Biochemist: The target is Cx9C motif-containing protein 4 from Phasianidae: MSQKDPCQKQACEIQKCLQANNYVESKCEAVLREMRKCCARYPKGRSICCSGFEKEEREKRKATSEGIPPPPQ

Our starting binder is an antibody Fv: VH: EVQLVQSGAEVKKPGSSVKVSCKASGGTFRAVEYSWVRQAPGQGLEWMGGILQILGLANYAQKFQGRVTITADESTSTAYMELSSLRSEDTAVYYCARVDSKNGEPKESWGQGTLVTVSS VL: NFMLTQPHSVSESPGKTVTISCTRSSGSIGSEFVYWYQQRPGSAPTTVIYRNTERHSGVPDRFSGSIDSSSNSASLTISGLKTEDEADYYCQSYEPDSLEAVFGGGTKLTVL

Co-folded model of the target and the binder:
């Protein structure tokens, strides 16, 4: 399943970046951006690798509609 | 230090399923990876799968594809592994491991293990 | 998929040095990070080496990891052997194009 996912390559690059950078997320912003670009091409569950970002986007929309400021990017 | 506490030992019949939990105490970073590794009696370590929490992405060893499901609940700091269609050769100790960042260095912790015995 | 091959057992006397090898069957050993784990009898594994050569916190400096491109292998070297080092040792790496981890078969270290 994950081997045929359209964003599998970007997901693997995130794992490699985290391994190389002591799991410090802020050092991996470039690969996270590339993943978000891939996920934009495959919305609405068309990529299983994108489920965490789709959840994050739902939480942002929920917070905005309830008047809660979204987290800084 | 993050400590991982796994659910207790289980005795299961062939054909059933088991779900093992792995609760982390502490851990404030979302860039966390959980791994599930099992060890049959007298045997080596065998990777079953893992989950990269930031993506919500589980990945499985090809041997277990279709029988294993790995999830994580960020709000409770708990990872789960469910193995279905159990056979006697699934008798093993199941370990979870978790890595995150502490003071800019990776910190990996291992759970105590969960014995799953599959017998008729 | 590749395999990681370790010797089944090694032994050495206290105070001496032992090296445990981990040979990759296909693809370059240097393409993905190698990790080393220690498992004492009756205990869960603990992490010894991450990213080829880095000691995990709390691991004594007599443990070291290395990569040898010419033999396509990783090695765990333990100097100043102590009886408490008697354990099983596993190497682990990743498939380069997936998230799949691969463990070596393990090596039983006996200190006598």
């Amino acid at each position: 399943m994950s081997q045929k996912d359209p964003c599998q390559k970007q997901a693997c690059e995130i794992q490699k970046c985290l391994q190389a950078n002591n799991y410090v997320e802020s050092k991996c912003e470039a690969v996270l951006r590339e993943m978000r670009k891939c996920c934009a091409r495959y919305p609405k569950g068309r990529s299983i690798c994108c489920s965490g970002f789709e959840k994050e986007e739902r939480e942002k929309r929920k917070a905005t509609s309830e008047g809660i400021p979204p987290p800084p990017q | 230090e993050v400590q991982l506490v796994q659910s207790g030992a289980e005795v299961k019949k062939p054909g059933s399923s088991v779900k093992v939990s792995c609760k982390a105490s502490g851990g404030t970073f979302r860039a966390v990876e959980y791994s599930w590794v099992r060890q049959a009696p007298g045997q080596g370590l065998e990777w079953m799968g893992g989950i990269l929490q930031i993506l919500g992405l589980a990945n499985y060893a090809q041997k277990f594809q279709g029988r294993v499901t790995i999830t994580a609940d960020e709000s409770t700091s708990t990872a789960y592994m469910e193995l279905s269609s159990l056979r006697s050769e699934d008798t093993a100790v199941y370990y979870c491991a978790r890595v995150d960042s502490k003071n800019g260095e990776p910190k990996e912790s291992w759970g105590q293990g969960t014995l799953v015995t599959v017998s008729s | 998929n590749f395999m990681l091959t370790q010797p089944h057992s090694v032994s050495e006397s206290p105070g001496k040095t032992v090296t445990i090898s981990c040979t990759r069957s296909s693809g370059s050993i240097g393409s993905e990070f190698v990790y080393w784990y220690q498992q004492r009898p009756g205990s869960a594994p603990t992490t010894v080496i991450y990213r080829n050569t880095e000691r995990h916190s709390g691991v004594p400096d007599r443990f070291s990891g290395s990569i040898d491109s010419s033999s396509n292998s990783a090695s765990l070297t333990i100097s100043g052997l102590k009886t408490e080092d008697e354990a099983d040792y596993y190497c682990q790496s990743y498939e380069p194009d997936s998230l799949e981890a691969v463990f070596g078969g393990g090596t039983k270290l006996t200190v006598l």

Where do they meet?

Structural biologist: The antibody covers the target's helices and its Asn21 to Val24 loop. I call antibody residues heavy or light, numbered sequentially along each chain; all others are the target's. Every structure and outcome here is computed, with no binding measured.

Biochemist: The start is our first reference. Does the heavy E105H variant hold the target more tightly?

Structural biologist: Seemingly not; its predicted grip stays similar. Glutamate and histidine both only graze Asn22 from CDR-H3, so the lost charge probably matters little.

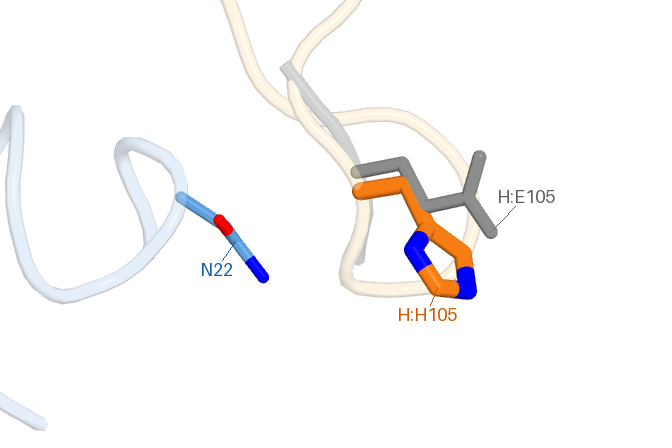
Heavy E105H beside Asn22, with the old side chain gray, the new one orange and target residues blue. Each close-up shows one of several predicted models, with close polar atoms joined by dashes; the discussion ignores those that don't recur across predictions.

Biochemist: Suppose light L99V were present. Would it be a poorer binder?

Structural biologist: No, it is predicted to be about as good. The CDR-L3 leucine rests against Cys12 and Gln15, while the shorter valine keeps only Gln15. Contacts elsewhere with Lys16, Leu32 and Phe53 also go, without evident cost.

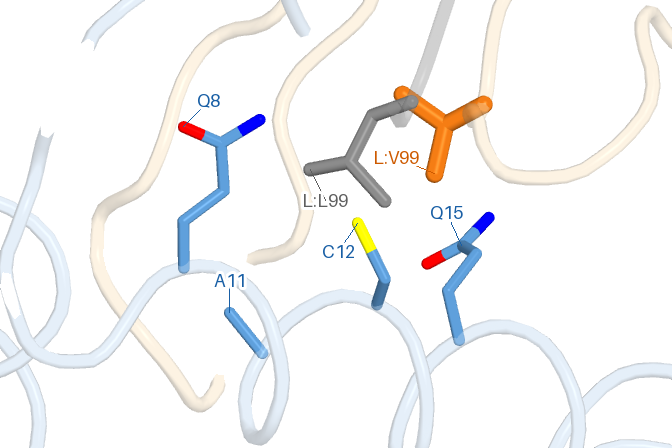
Light L99V with target Gln8, Ala11, Cys12 and Gln15.

Biochemist: Good or bad for binding: light Y94R?

Structural biologist: Neither, in the model. Tyrosine lies against Gln19, whereas arginine merely brushes Gln15 and Gln19. This CDR-L3 ring appears dispensable.

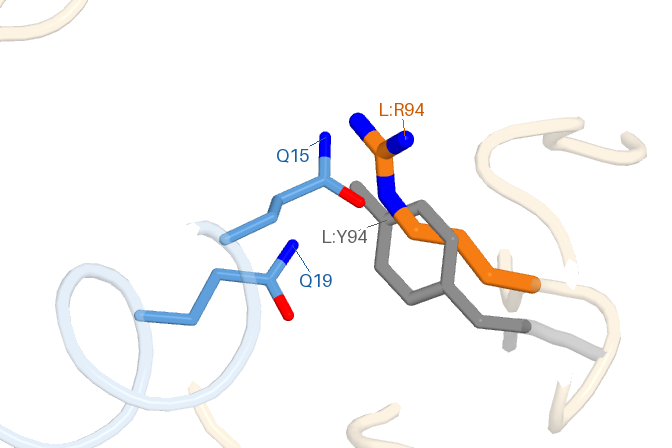
Light Y94R with target Gln15 and Gln19.

Biochemist: Does heavy I54L make the antibody stickier?

Structural biologist: No, about equally sticky by prediction. Moving the branch in this CDR-H2 side chain loosens its packing against Glu25 and Leu32. Meanwhile, Lys16 loses its salt bridge to light Glu32 and gains contact with light Leu99.

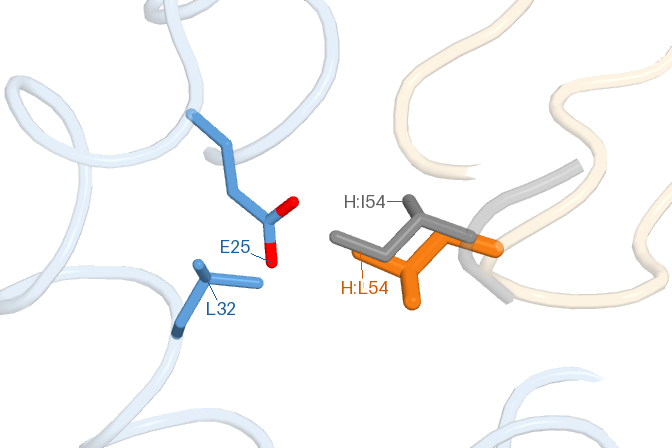
Heavy I54L with target Glu25 and Leu32.

Biochemist: How do heavy Y34D, heavy E105K and light Y94F alter recognition?

Structural biologist: Predicted recognition is about as good, although the pose shifts. Heavy 34 makes no lasting contact either way, heavy 105 still skims Asn22, and light Phe94 meets Gln19 without the hydroxyl. Heavy Leu55 trades Ala11 and Ile14 for Leu32. The start remains the reference.

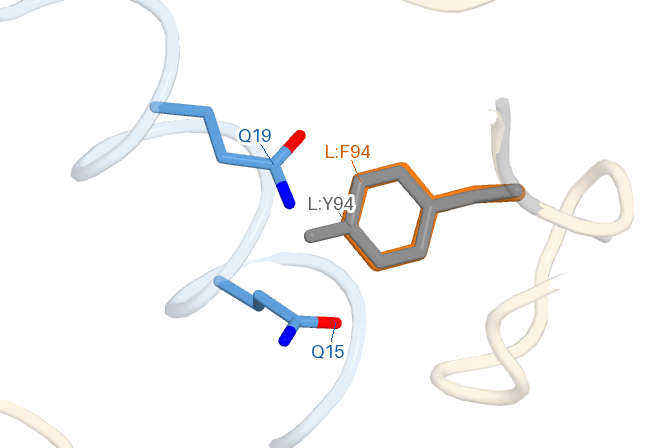
Light Y94F with target Gln15 and Gln19.

Biochemist: How do heavy L55I and P106R look for binding?

Structural biologist: Promising: predicted binding improves, and this becomes the reference. Heavy Ile55 keeps the hydrophobic contacts with Ala11, Ile14 and Phe53, but loses Met35 and a backbone hydrogen bond to Gly52. Heavy Arg106 sits against Asn22 as proline did, and light Arg51 gains a hydrogen bond to the Gln19 backbone. Neither change can be credited alone.

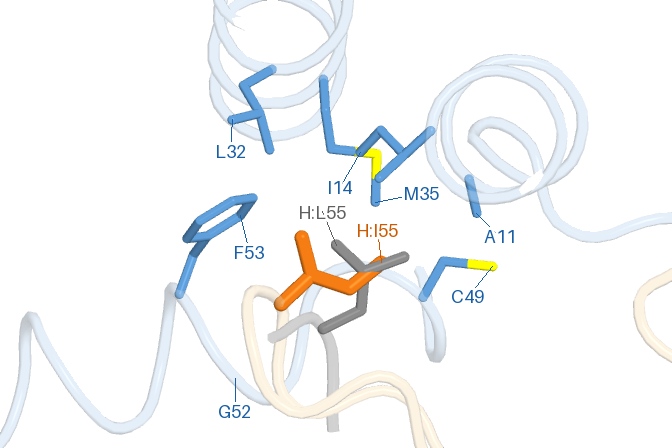
Heavy L55I with target residues including Ala11, Ile14, Met35 and Phe53.

Biochemist: Does heavy V99L with light F33L tighten the hold?

Structural biologist: Seemingly not; the modelled grip loosens. Heavy Leu99 still meets Tyr23, but replacing the light 33 ring loses Ala20 while keeping Gln19. The Lys16 salt bridge and the new Gln19 backbone bond disappear too. Either change could be responsible.

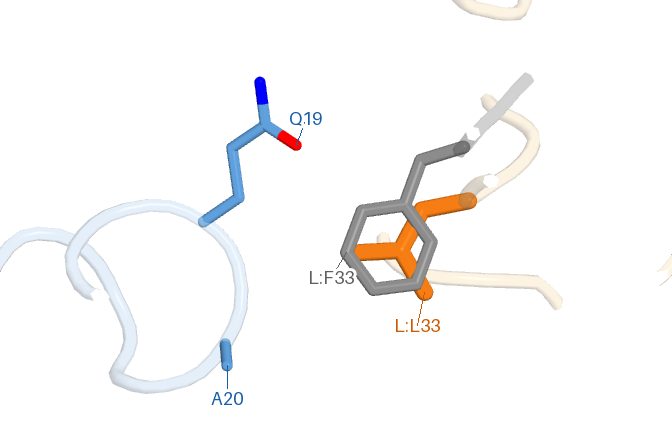
Light F33L with target Gln19 and Ala20.

Biochemist: Suppose we had heavy V99F alone. Would binding be poorer?

Structural biologist: No, it is expected to be about as good. Phenylalanine leans on Tyr23 as valine does, suggesting room for a ring, and light Tyr94 gains a hydrogen bond to Gln19. The reference keeps valine.

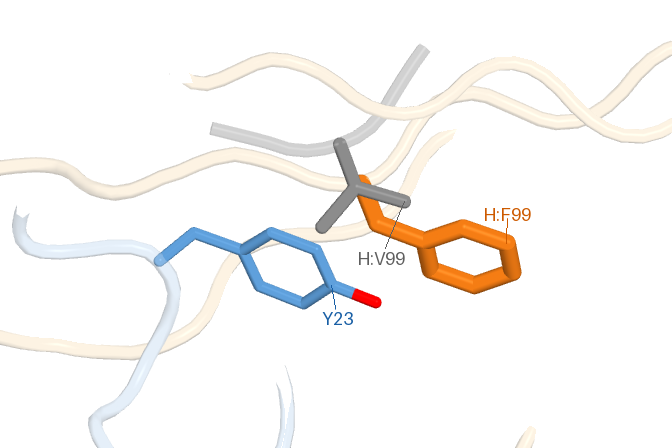
Heavy V99F with target Tyr23.

Biochemist: Good or bad: heavy V99L, heavy R106V and light Y94L?

Structural biologist: Bad for predicted binding. The two heavy positions retain Tyr23 and Asn22 respectively, but light Leu94 hardly reaches Gln19, and heavy Glu33 loses its hydrogen bond to Gln15. Both losing variants so far share heavy V99L, though neither isolates it.

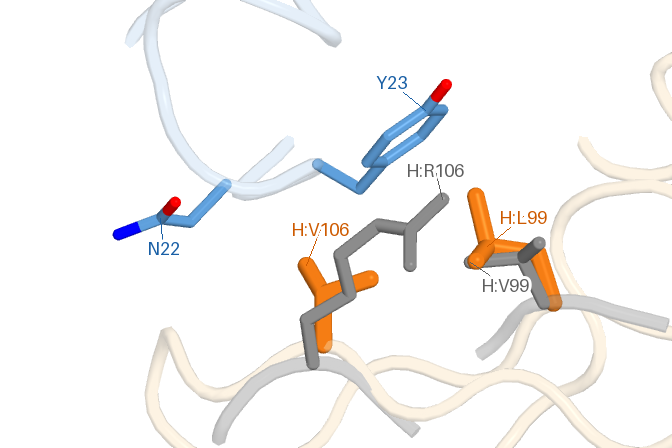
Heavy R106V and V99L with target Asn22 and Tyr23, the old binder laid onto the new pose.

Biochemist: Do heavy L52Q, heavy I55W and light E32D make it stickier?

Structural biologist: No, far less sticky by prediction, with no reliable pose to inspect. In the reference, heavy Leu52 contacts Gln15, heavy Ile55 occupies the hydrophobic patch, and light Glu32 pairs with Lys16. Tryptophan might crowd that patch, but the polar glutamine or shorter aspartate could also contribute.

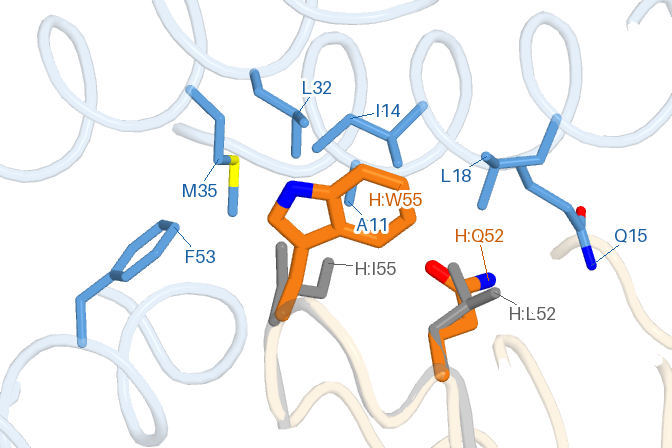
Heavy I55W and L52Q laid onto the earlier pose, with target residues including Ile14, Gln15, Leu18 and Phe53.

Biochemist: How does light E32R alter recognition?

Structural biologist: Predicted recognition improves, giving a new reference. This CDR-L1 position gives up its salt bridge, yet arginine lies along Lys16 and hydrogen-bonds to Gln15 and Gln19. Its reach and hydrogen-bond donors plausibly outweigh having like charges nearby. Elsewhere, heavy Ile55 picks up Met35.

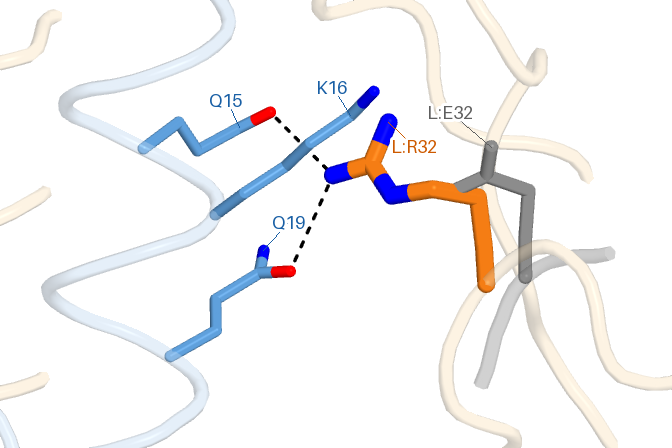
Light E32R with target Gln15, Lys16 and Gln19.

Biochemist: How do light F33L, Y35V and D97N look?

Structural biologist: Unremarkable, with computed binding about the same, so none is kept. Light Leu33 holds both Gln19 and Ala20 this time, suggesting the ring is optional here. Light Val35 drops a marginal Gln19 contact, and light Asn97 loses the bond its backbone made to Gln8.

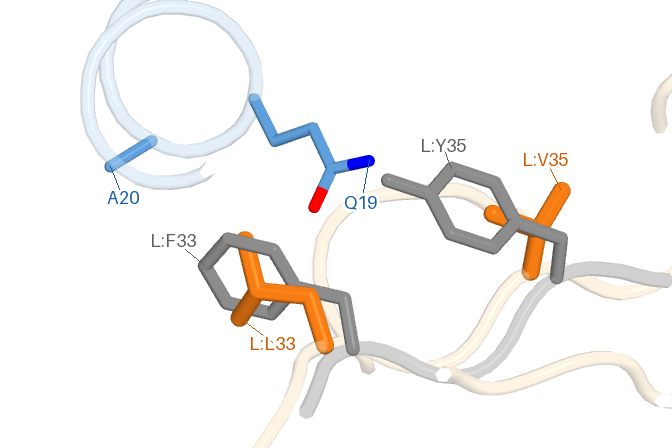
Light F33L and Y35V with target Gln19 and Ala20.

Biochemist: Does the variant with heavy I55L, G56D and D100T hold on more tightly?

Structural biologist: Seemingly yes, in the model, and it becomes the reference. Heavy Leu55 covers the same hydrophobic residues, its backbone bond moving from Phe53 to Gly52. Heavy Asp56 only skirts Ser51 and Gly52, and heavy Thr100 stays at the fringe of Asn22 and Tyr23. These contacts don't clearly explain the gain.

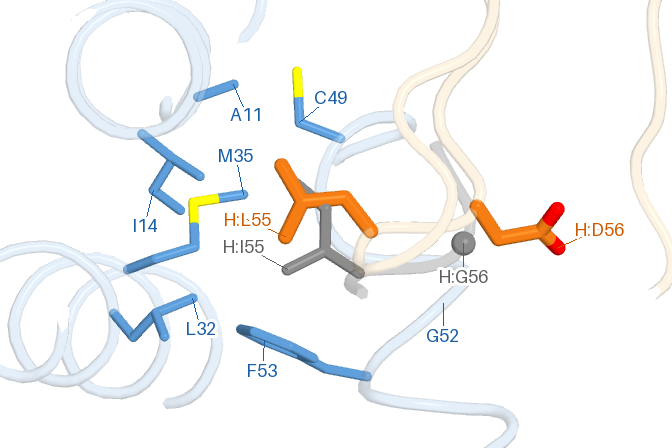
Heavy I55L and G56D with target residues including Ile14, Met35, Gly52 and Phe53.

Biochemist: Suppose heavy L55D, L57F and G104N were present. A poorer binder?

Structural biologist: Yes, predicted to be far poorer, with no trustworthy pose. Aspartate would put charge into the hydrophobic patch. Phenylalanine adds bulk where heavy Leu57 meets Cys49, and asparagine might disturb heavy Gly104's backbone bond to Asn22. These possible causes can't be separated.

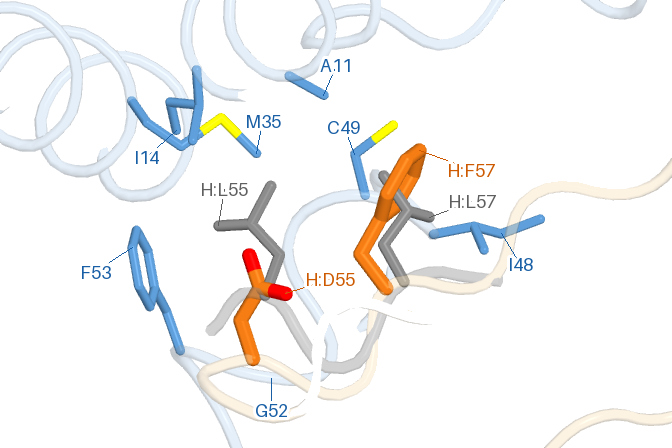
Heavy L55D and L57F laid onto the earlier pose, with target residues including Ile14, Met35, Cys49 and Phe53.

Biochemist: Good or bad: heavy V99M with light R32Y?

Structural biologist: Neither, by prediction, so the reference stands. Methionine keeps the Tyr23 contact. Tyrosine loses arginine's bond to Gln15 but still lies against Lys16 and hydrogen-bonds to Gln19, so positive charge seems unnecessary there.

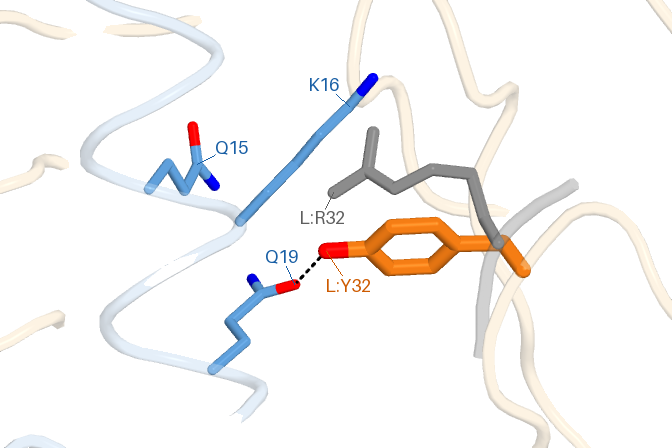
Light R32Y with target Gln15, Lys16 and Gln19.

Biochemist: Which variant is best overall?

Structural biologist: The one carrying heavy G56D, D100T and P106R with light E32R, predicted to bind far better than the start: VH: EVQLVQSGAEVKKPGSSVKVSCKASGGTFRAVEYSWVRQAPGQGLEWMGGILQILDLANYAQKFQGRVTITADESTSTAYMELSSLRSEDTAVYYCARVTSKNGERKESWGQGTLVTVSS VL: NFMLTQPHSVSESPGKTVTISCTRSSGSIGSRFVYWYQQRPGSAPTTVIYRNTERHSGVPDRFSGSIDSSSNSASLTISGLKTEDEADYYCQSYEPDSLEAVFGGGTKLTVL

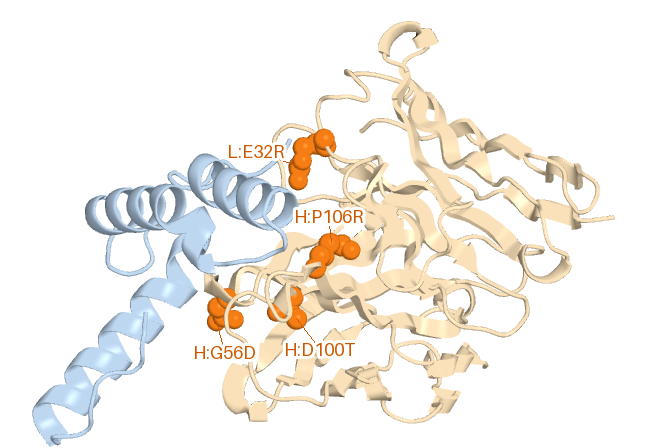
The final complex, target pale blue and binder pale orange, with side chains that differ from the start as orange spheres.

Biochemist: So what does this target want from a binder?

Structural biologist: The predictions favor leucine or isoleucine at heavy 55, against Ala11, Ile14, Met35 and Phe53, with aliphatic neighbours. At light 32, they favor a long hydrogen-bonding side chain that reaches Gln19; arginine there is the only improvement isolated to one change.

Around Asn22 and Tyr23, the best design keeps hydrogen bonds from heavy Glu33, Ser101 and Gly104 and light Arg51, with heavy Arg106 alongside. Heavy 99 accepts valine, phenylalanine or methionine, while leucine is suspect. Above all, the predictions argue against aspartate or tryptophan at heavy 55, although each appears only alongside other changes.